Shaping a nanobody against HisIE

The starting design, a 115-residue nanobody, sat against the histidine biosynthesis protein HisIE from the Terrabacteria group, gripping it with CDR2 and CDR3.

Target sequence: MIPAVVIEEDTKEVLMLAYMNEEAYDKTLETKRTWFYSRSRQSLWNKGGTSGNIQYVQSLYLDCDQDAIAVVVKQVGPACHTGEKTCFHYKII

Starting nanobody: QVQLQESGGGLVQPGGSLRLSCAASGSISSFSAMGWYRQPPGKQREWVATILRSGTTFYADSVKGRFAISRDNAKNTVYLQMNDLKPEDTAVYYCNAARFYRISWGQGTQVTVSS

Folding the sequences together gives this model.
């Protein structure tokens, strides 16, 4: 499992963080749509598959230690299931 | 641990063609991706092309329509066909192979495009 941070191409905003196994990673590359793995559901999921809030992959980077991925996307609609643009919308400081 | 060895580099005139080869010490069919990068003189290494296990290919904008990545699983070799070469294509070309997020690099082969 590798963490994937999703970044909006135009704004450079961090939209969400999720995890990929090898199958999710391969599907993301092949389809140019973000695919993730849910440990709680033990299954793959395609972001926006139900909501239509699709993430179109523009580029994908592995970090220098090869332990995280950055996925640059064009986001249709809000990225968060709460309806917010990003999943990082609860300010602490 | 796979070892990768590039070959086919050299000196070529503008507009010319070269085919680079990347021979792997083991089966390439199990890698999720293989690709080519290049390092121009005095610049950072930049991505050129990727071929996925499925055969799907991706290219940098600067080489689209001129370069073609391919592979031969039986020979454990990945190729980069470079056509319509330009002076800005001058670089050391490296191949890589990825099993998921684990990457192996070759030693590089020099390509020089000059009149």
């Amino acid at each position: 499992m590798i963490p994937a941070v999703v970044i909006e191409e135009d704004t450079k905003e961090v939209l969400m963080l999720a995890y990929m196994n090898e199958e999710a990673y391969d599907k993301t590359l092949e389809t140019k749509r973000t695919w993730f793995y849910s440990r709680s559901r033990q299954s793959l999921w395609n972001k926006g598959g139900t909501s239509g809030n699709i993430q179109y992959v523009q580029s994908l980077y592995l970090d220098c230690d090869q332990d995280a991925i950055a996925v640059v996307v064009k986001q249709v609609g809000p990225a968060c299931h709460t309806g917010e643009k990003t999943c990082f919308h609860y300010k602490i400081i | 641990q796979v070892q990768l060895q590039e070959s086919g580099g050299g000196l070529v005139q503008p507009g010319g063609s070269l085919r680079l080869s990347c021979a792997a010490s083991g089966s390439i069919s199990s890698f999720s991706a293989m690709g080519w990068y290049r390092q121009p003189p005095g610049k950072q290494r930049e991505w050129v092309a990727t071929i996925l296990r499925s055969g799907t290919t991706f290219y940098a904008d600067s080489v689209k329509g001129r370069f073609a990545i391919s592979r031969d699983n039986a020979k454990n070799t990945v190729y980069l066909q470079m056509n319509d070469l330009k002076p800005e294509d001058t670089a050391v070309y490296y191949c890589n192979a990825a099993r998921f997020y684990r990457i192996s690099w070759g030693q590089g082969t020099q390509v020089t495009v000059s009149s």

Numbering runs sequentially along each chain. CDR2 lay along a target helix bearing E22, D26, L29 and E30, and reached K32 beyond it. CDR3 covered target I2, N21, E22, Y25, L62 and Q66. All structures and binding effects described here were computed, not measured.

The first variant combined R53Q and Y101E. Binder R53 had formed salt bridges with target E22 and D26, while Y101 rested on target I2. Predicted affinity decreased. No reliable pose emerged, perhaps because the pair removed a favorable charge and put an acid beside a nonpolar residue.

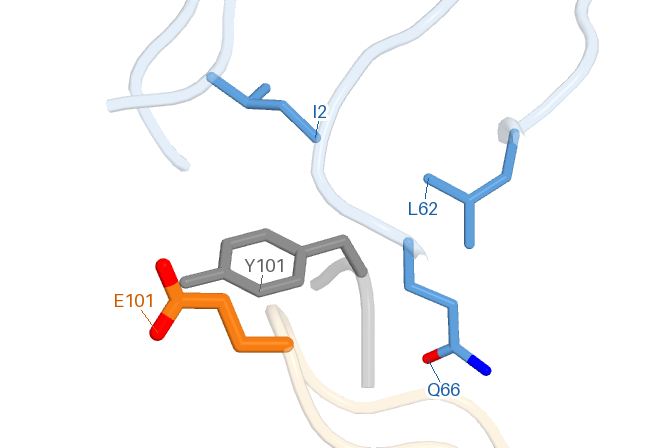
Y101E, laid onto the earlier pose near target I2, L62 and Q66, with the old side chain gray, the new one orange and target residues blue. The close-ups each come from a single predicted structure, whose polar contacts are dashed; only those that persist from model to model count as bonds in the text.

L52H and F58D replaced CDR2 residues that had packed against target L29 and E30, and against K32, respectively. This variant ranked worse than the starting design. Its placement was uncertain, and neither substitution could be blamed individually.

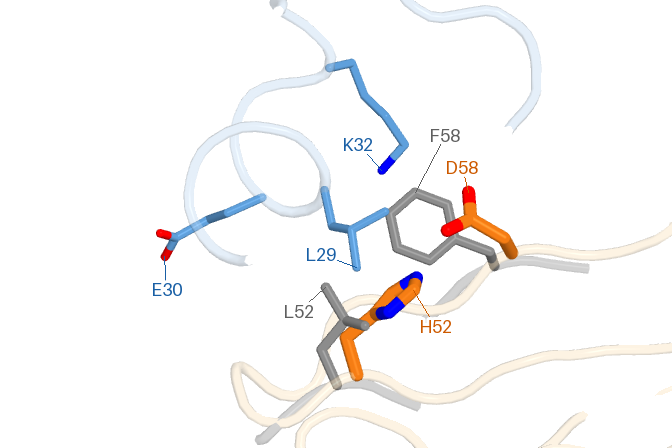
L52H and F58D beside target L29, E30 and K32.

S54Y and T56R enlarged two CDR2 residues, each hydrogen-bonded to target E30. The ranking hardly moved, and the starting design stayed. Y54 leaned on E30, while R56 bonded to its backbone and touched target K32, apparently an even trade.

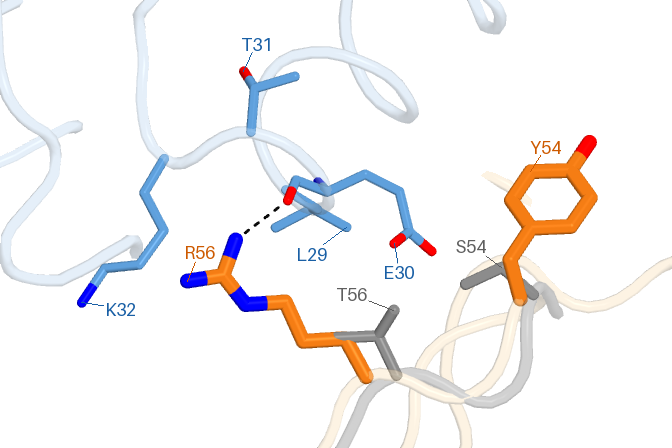
S54Y and T56R near target L29, E30 and K32.

L52I altered the contact with target L29 and E30, and F100H changed the CDR3 ring lying against target I2, N21, E22 and Y25. The predicted effect was negative. The complex could not be modelled with confidence; histidine may have been too polar for that patch.

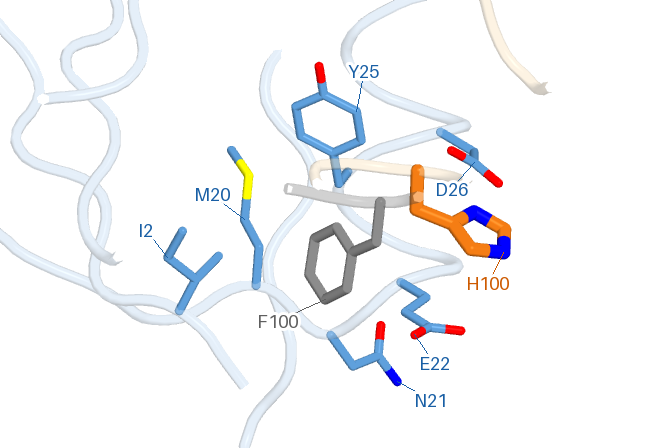
F100H among target I2, N21, E22 and Y25.

L52G alone removed the side chain resting on target L29 and E30. Predicted affinity increased, making this the running best. Glycine only grazed L29, but binder S32 now met target Y25, T56 bonded to the E30 backbone, and S54 traded its E30 hydrogen bond for packing. The extra room may have let the loops resettle.

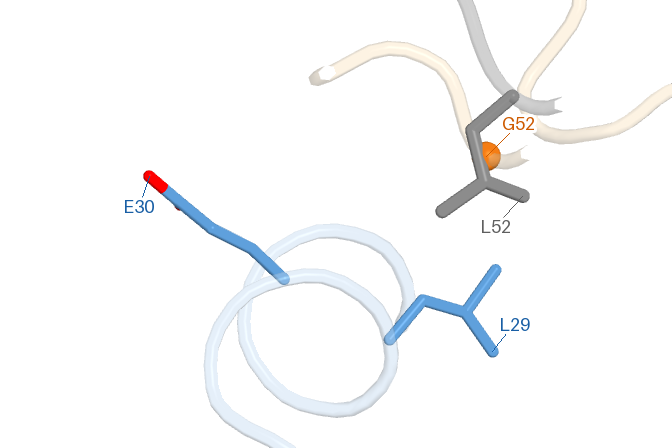
L52G beside target L29 and E30.

F58R and Y101G replaced two aromatics, the first then touching target L29 and K32, the second I2 and L62. The result was a large predicted loss. No dependable pose was found, plausibly because two packing surfaces vanished together.

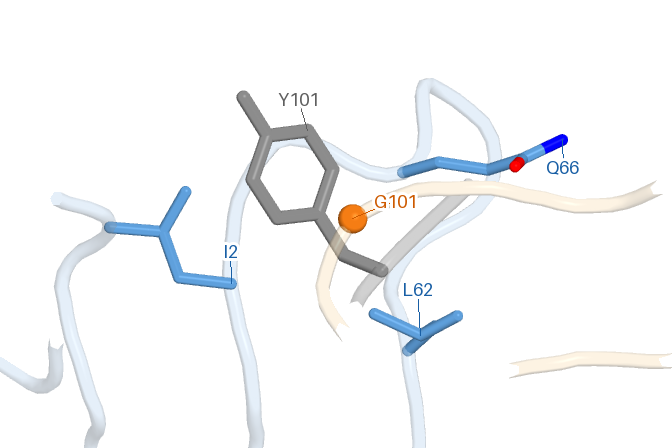
Y101G near target I2, L62 and Q66.

S30N changed a CDR1 residue that brushed target E22, and T56M replaced the threonine bonded to the target E30 backbone. The pair was expected to hurt. N30 remained marginal, and M56 packed on target K32, which perhaps did not repay the lost hydrogen bond.

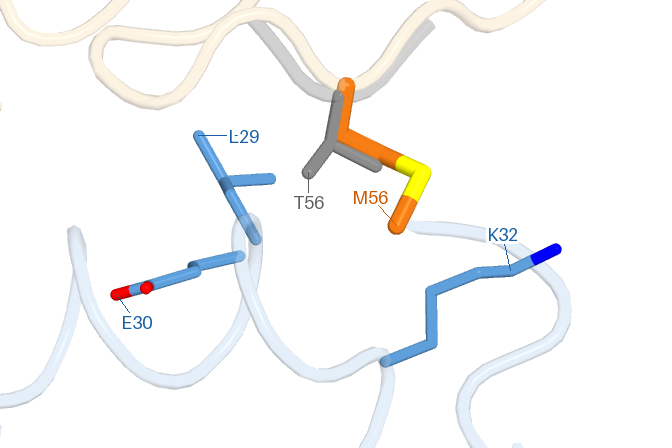
T56M near target L29, E30 and K32.

In CDR3, Y101T and I103L changed residues that both touched target L62, with Y101 also on I2. This variant ranked better and became the running best. T101 kept both contacts, reached target I69 and hydrogen-bonded to the Q66 backbone. L103 packed on L62 and Q66, with its own backbone bonding to Q66. Threonine's small size and hydroxyl may suit this partly polar site, though the substitutions were not separated.

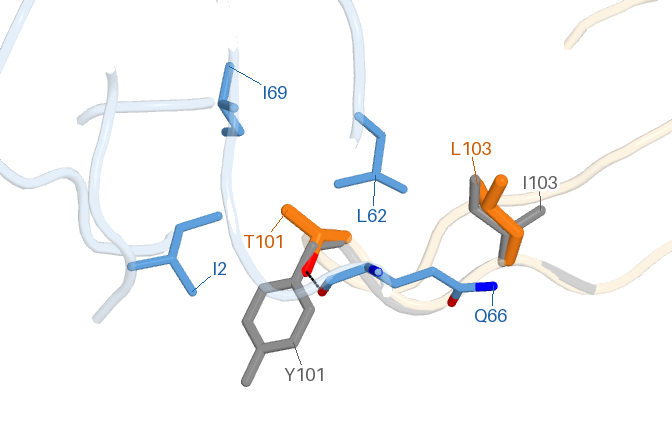
Y101T and I103L against target I2, L62, Q66 and I69.

Next came F58D, A98N and L103I. Binder F58 had lain on target L29 and K32, A98 had no stable partner, and L103 engaged L62 and Q66. All three were carried forward with a predicted gain. D58 formed a salt bridge with K32, N98 packed against and hydrogen-bonded to target Y25, and I103 kept its packing while T101 took over the backbone bond to Q66. Binder S32 bonded to target D26, and R99 replaced R53 as the partner of target E22, although S54 and T56 lost contacts with E30. The new polar pairings probably outweighed those losses.

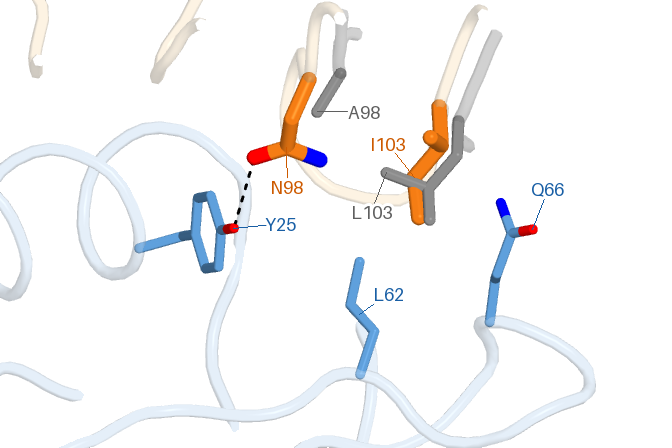
A98N and L103I with target Y25, L62 and Q66.

T56D, R99H and F100Y changed a residue skimming target E30 and K32, the arginine paired with E22, and the ring contacting I2, M20, N21, E22 and Y25. Predicted affinity fell. D56 took K32 from binder D58, H99 made only a hydrogen bond to E22, and Y100 bonded to the M20 backbone. Losing the E22 salt bridge was one possible cause.

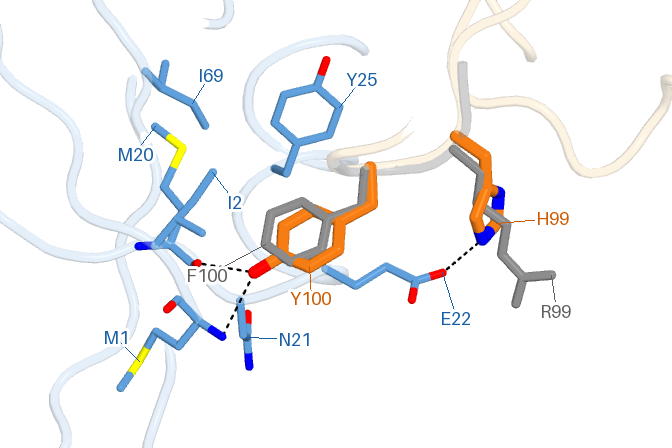
R99H and F100Y near target I2, M20, E22 and Y25.

G52L restored leucine where glycine had no lasting contact, and T56S trimmed the residue skimming target E30 and K32. The predicted effect was positive, giving a new running best. L52 again packed on target L29 and E30, S56 only brushed K32, and binder S54 bonded to E30 through both backbone and side chain. Since removing leucine had earlier been favorable, its value seemed to depend on the surrounding residues.

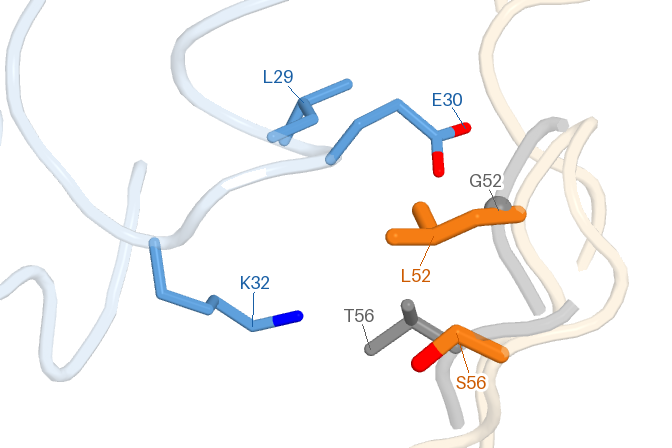
G52L and T56S beside target L29, E30 and K32.

F100A alone removed the ring from target I2, N21, E22 and Y25. Predicted affinity dropped sharply. A100 offered just a backbone hydrogen bond to Y25, and small adjustments by binder T101 and I103 did not compensate. The ring's broad packing appeared to anchor the interface.

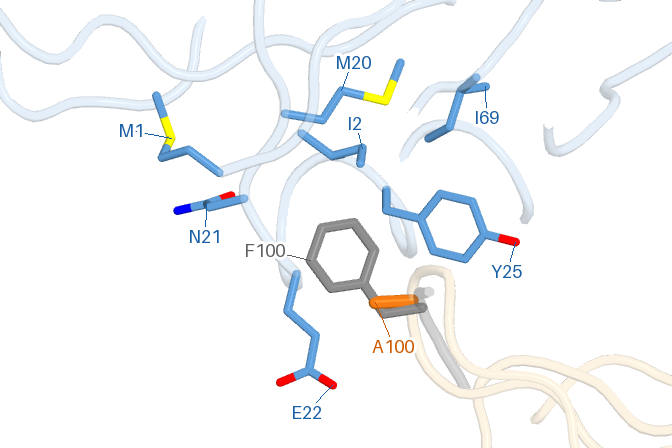
F100A among target I2, N21, E22 and Y25.

F31L, R102D and I103N changed a CDR1 residue without steady contact, one grazing target Q66, and one packed on L62 and Q66. The predicted effect was neutral, so none was kept. L31 and D102 had no stable partners, N103 made only faint contact, and binder T101 traded its Q66 bond for packing. This edge seemed forgiving.

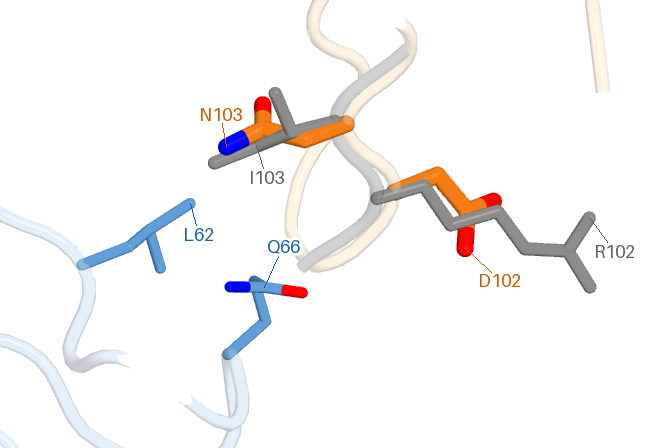
R102D and I103N near target L62 and Q66.

L52I, D58K and R102I altered the packing on target L29 and E30, the salt bridge to K32, and a glancing contact with Q66. This variant ranked level with the running best, which stayed. I52 and I102 touched the target only lightly. Binder K58 bonded to the backbone of target Q58 and S56 to K32, possibly offsetting the lost bridge.

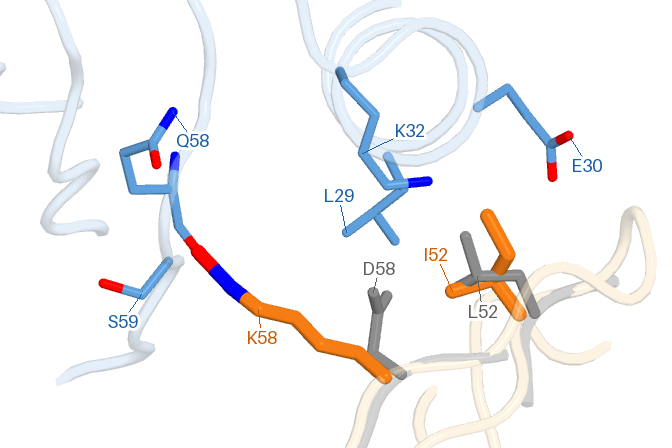
L52I and D58K near target L29, E30, K32 and Q58.

S30R lengthened a CDR1 residue that by then had no consistent target contact. Predicted affinity was essentially unchanged, and serine stayed. Arginine found no partner either, which probably explained the result.

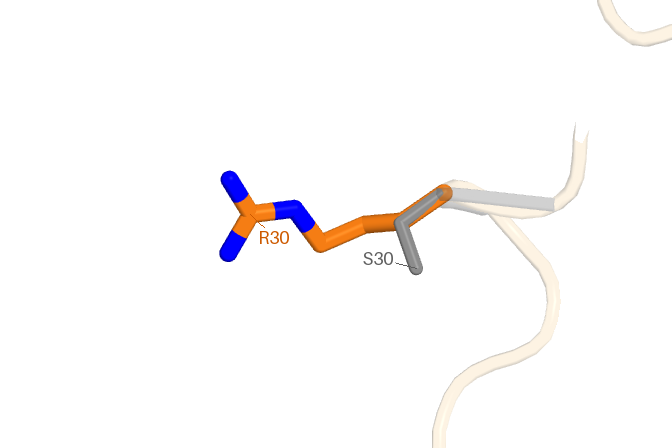
S30R, with no target residue close enough to be drawn.

L52S and T101L replaced the leucine on target L29 and E30 and the threonine that touched I2 and bonded through its backbone to Q66. The variant ranked far worse. S52 only brushed E30, while L101 kept both contacts. Lost packing may have contributed, but glycine had once been favorable at 52, so the contacts did not fully explain the drop.

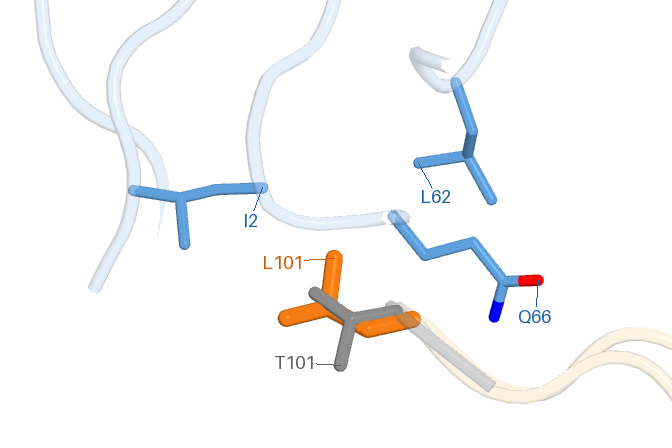
T101L near target I2, L62 and Q66.

The best design overall was the one produced by G52L and T56S. It differed from the start by T56S, F58D, A98N and Y101T, ranked far better, and had a confidently predicted interface.

Final nanobody: QVQLQESGGGLVQPGGSLRLSCAASGSISSFSAMGWYRQPPGKQREWVATILRSGSTDYADSVKGRFAISRDNAKNTVYLQMNDLKPEDTAVYYCNANRFTRISWGQGTQVTVSS

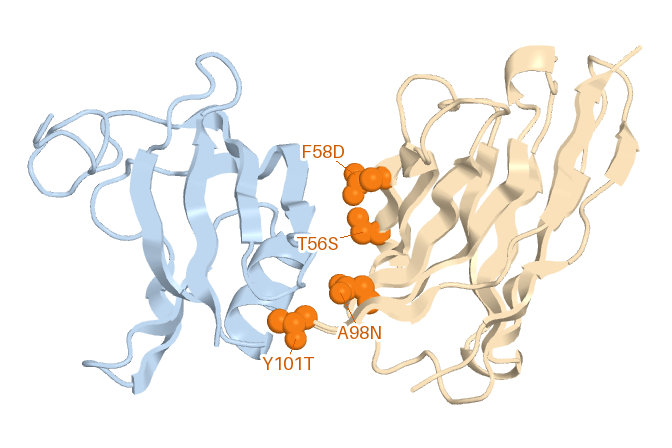
The whole final complex, with the target pale blue, the binder pale orange and side chains that differ from the start as orange spheres.

Above all, the predictions favor phenylalanine at binder position 100, against target I2, N21, E22 and Y25. Around it they favor arginines at 53 and 99 for target D26 and E22, and small polar residues at 32 and 98 for D26 and Y25. Threonine at 101 suits target I2 and Q66, while leucine at 52 and serine at 54 suit L29 and E30 in this setting. Aspartate at 58 pairs with target K32 but appears replaceable, and binder positions 30, 31, 102 and 103 appear tolerant. The clearest thing to avoid is removing the ring at 100. Replacing either arginine, or putting glutamate, glycine or leucine at 101, also looks unfavorable, though those changes were only tested alongside others.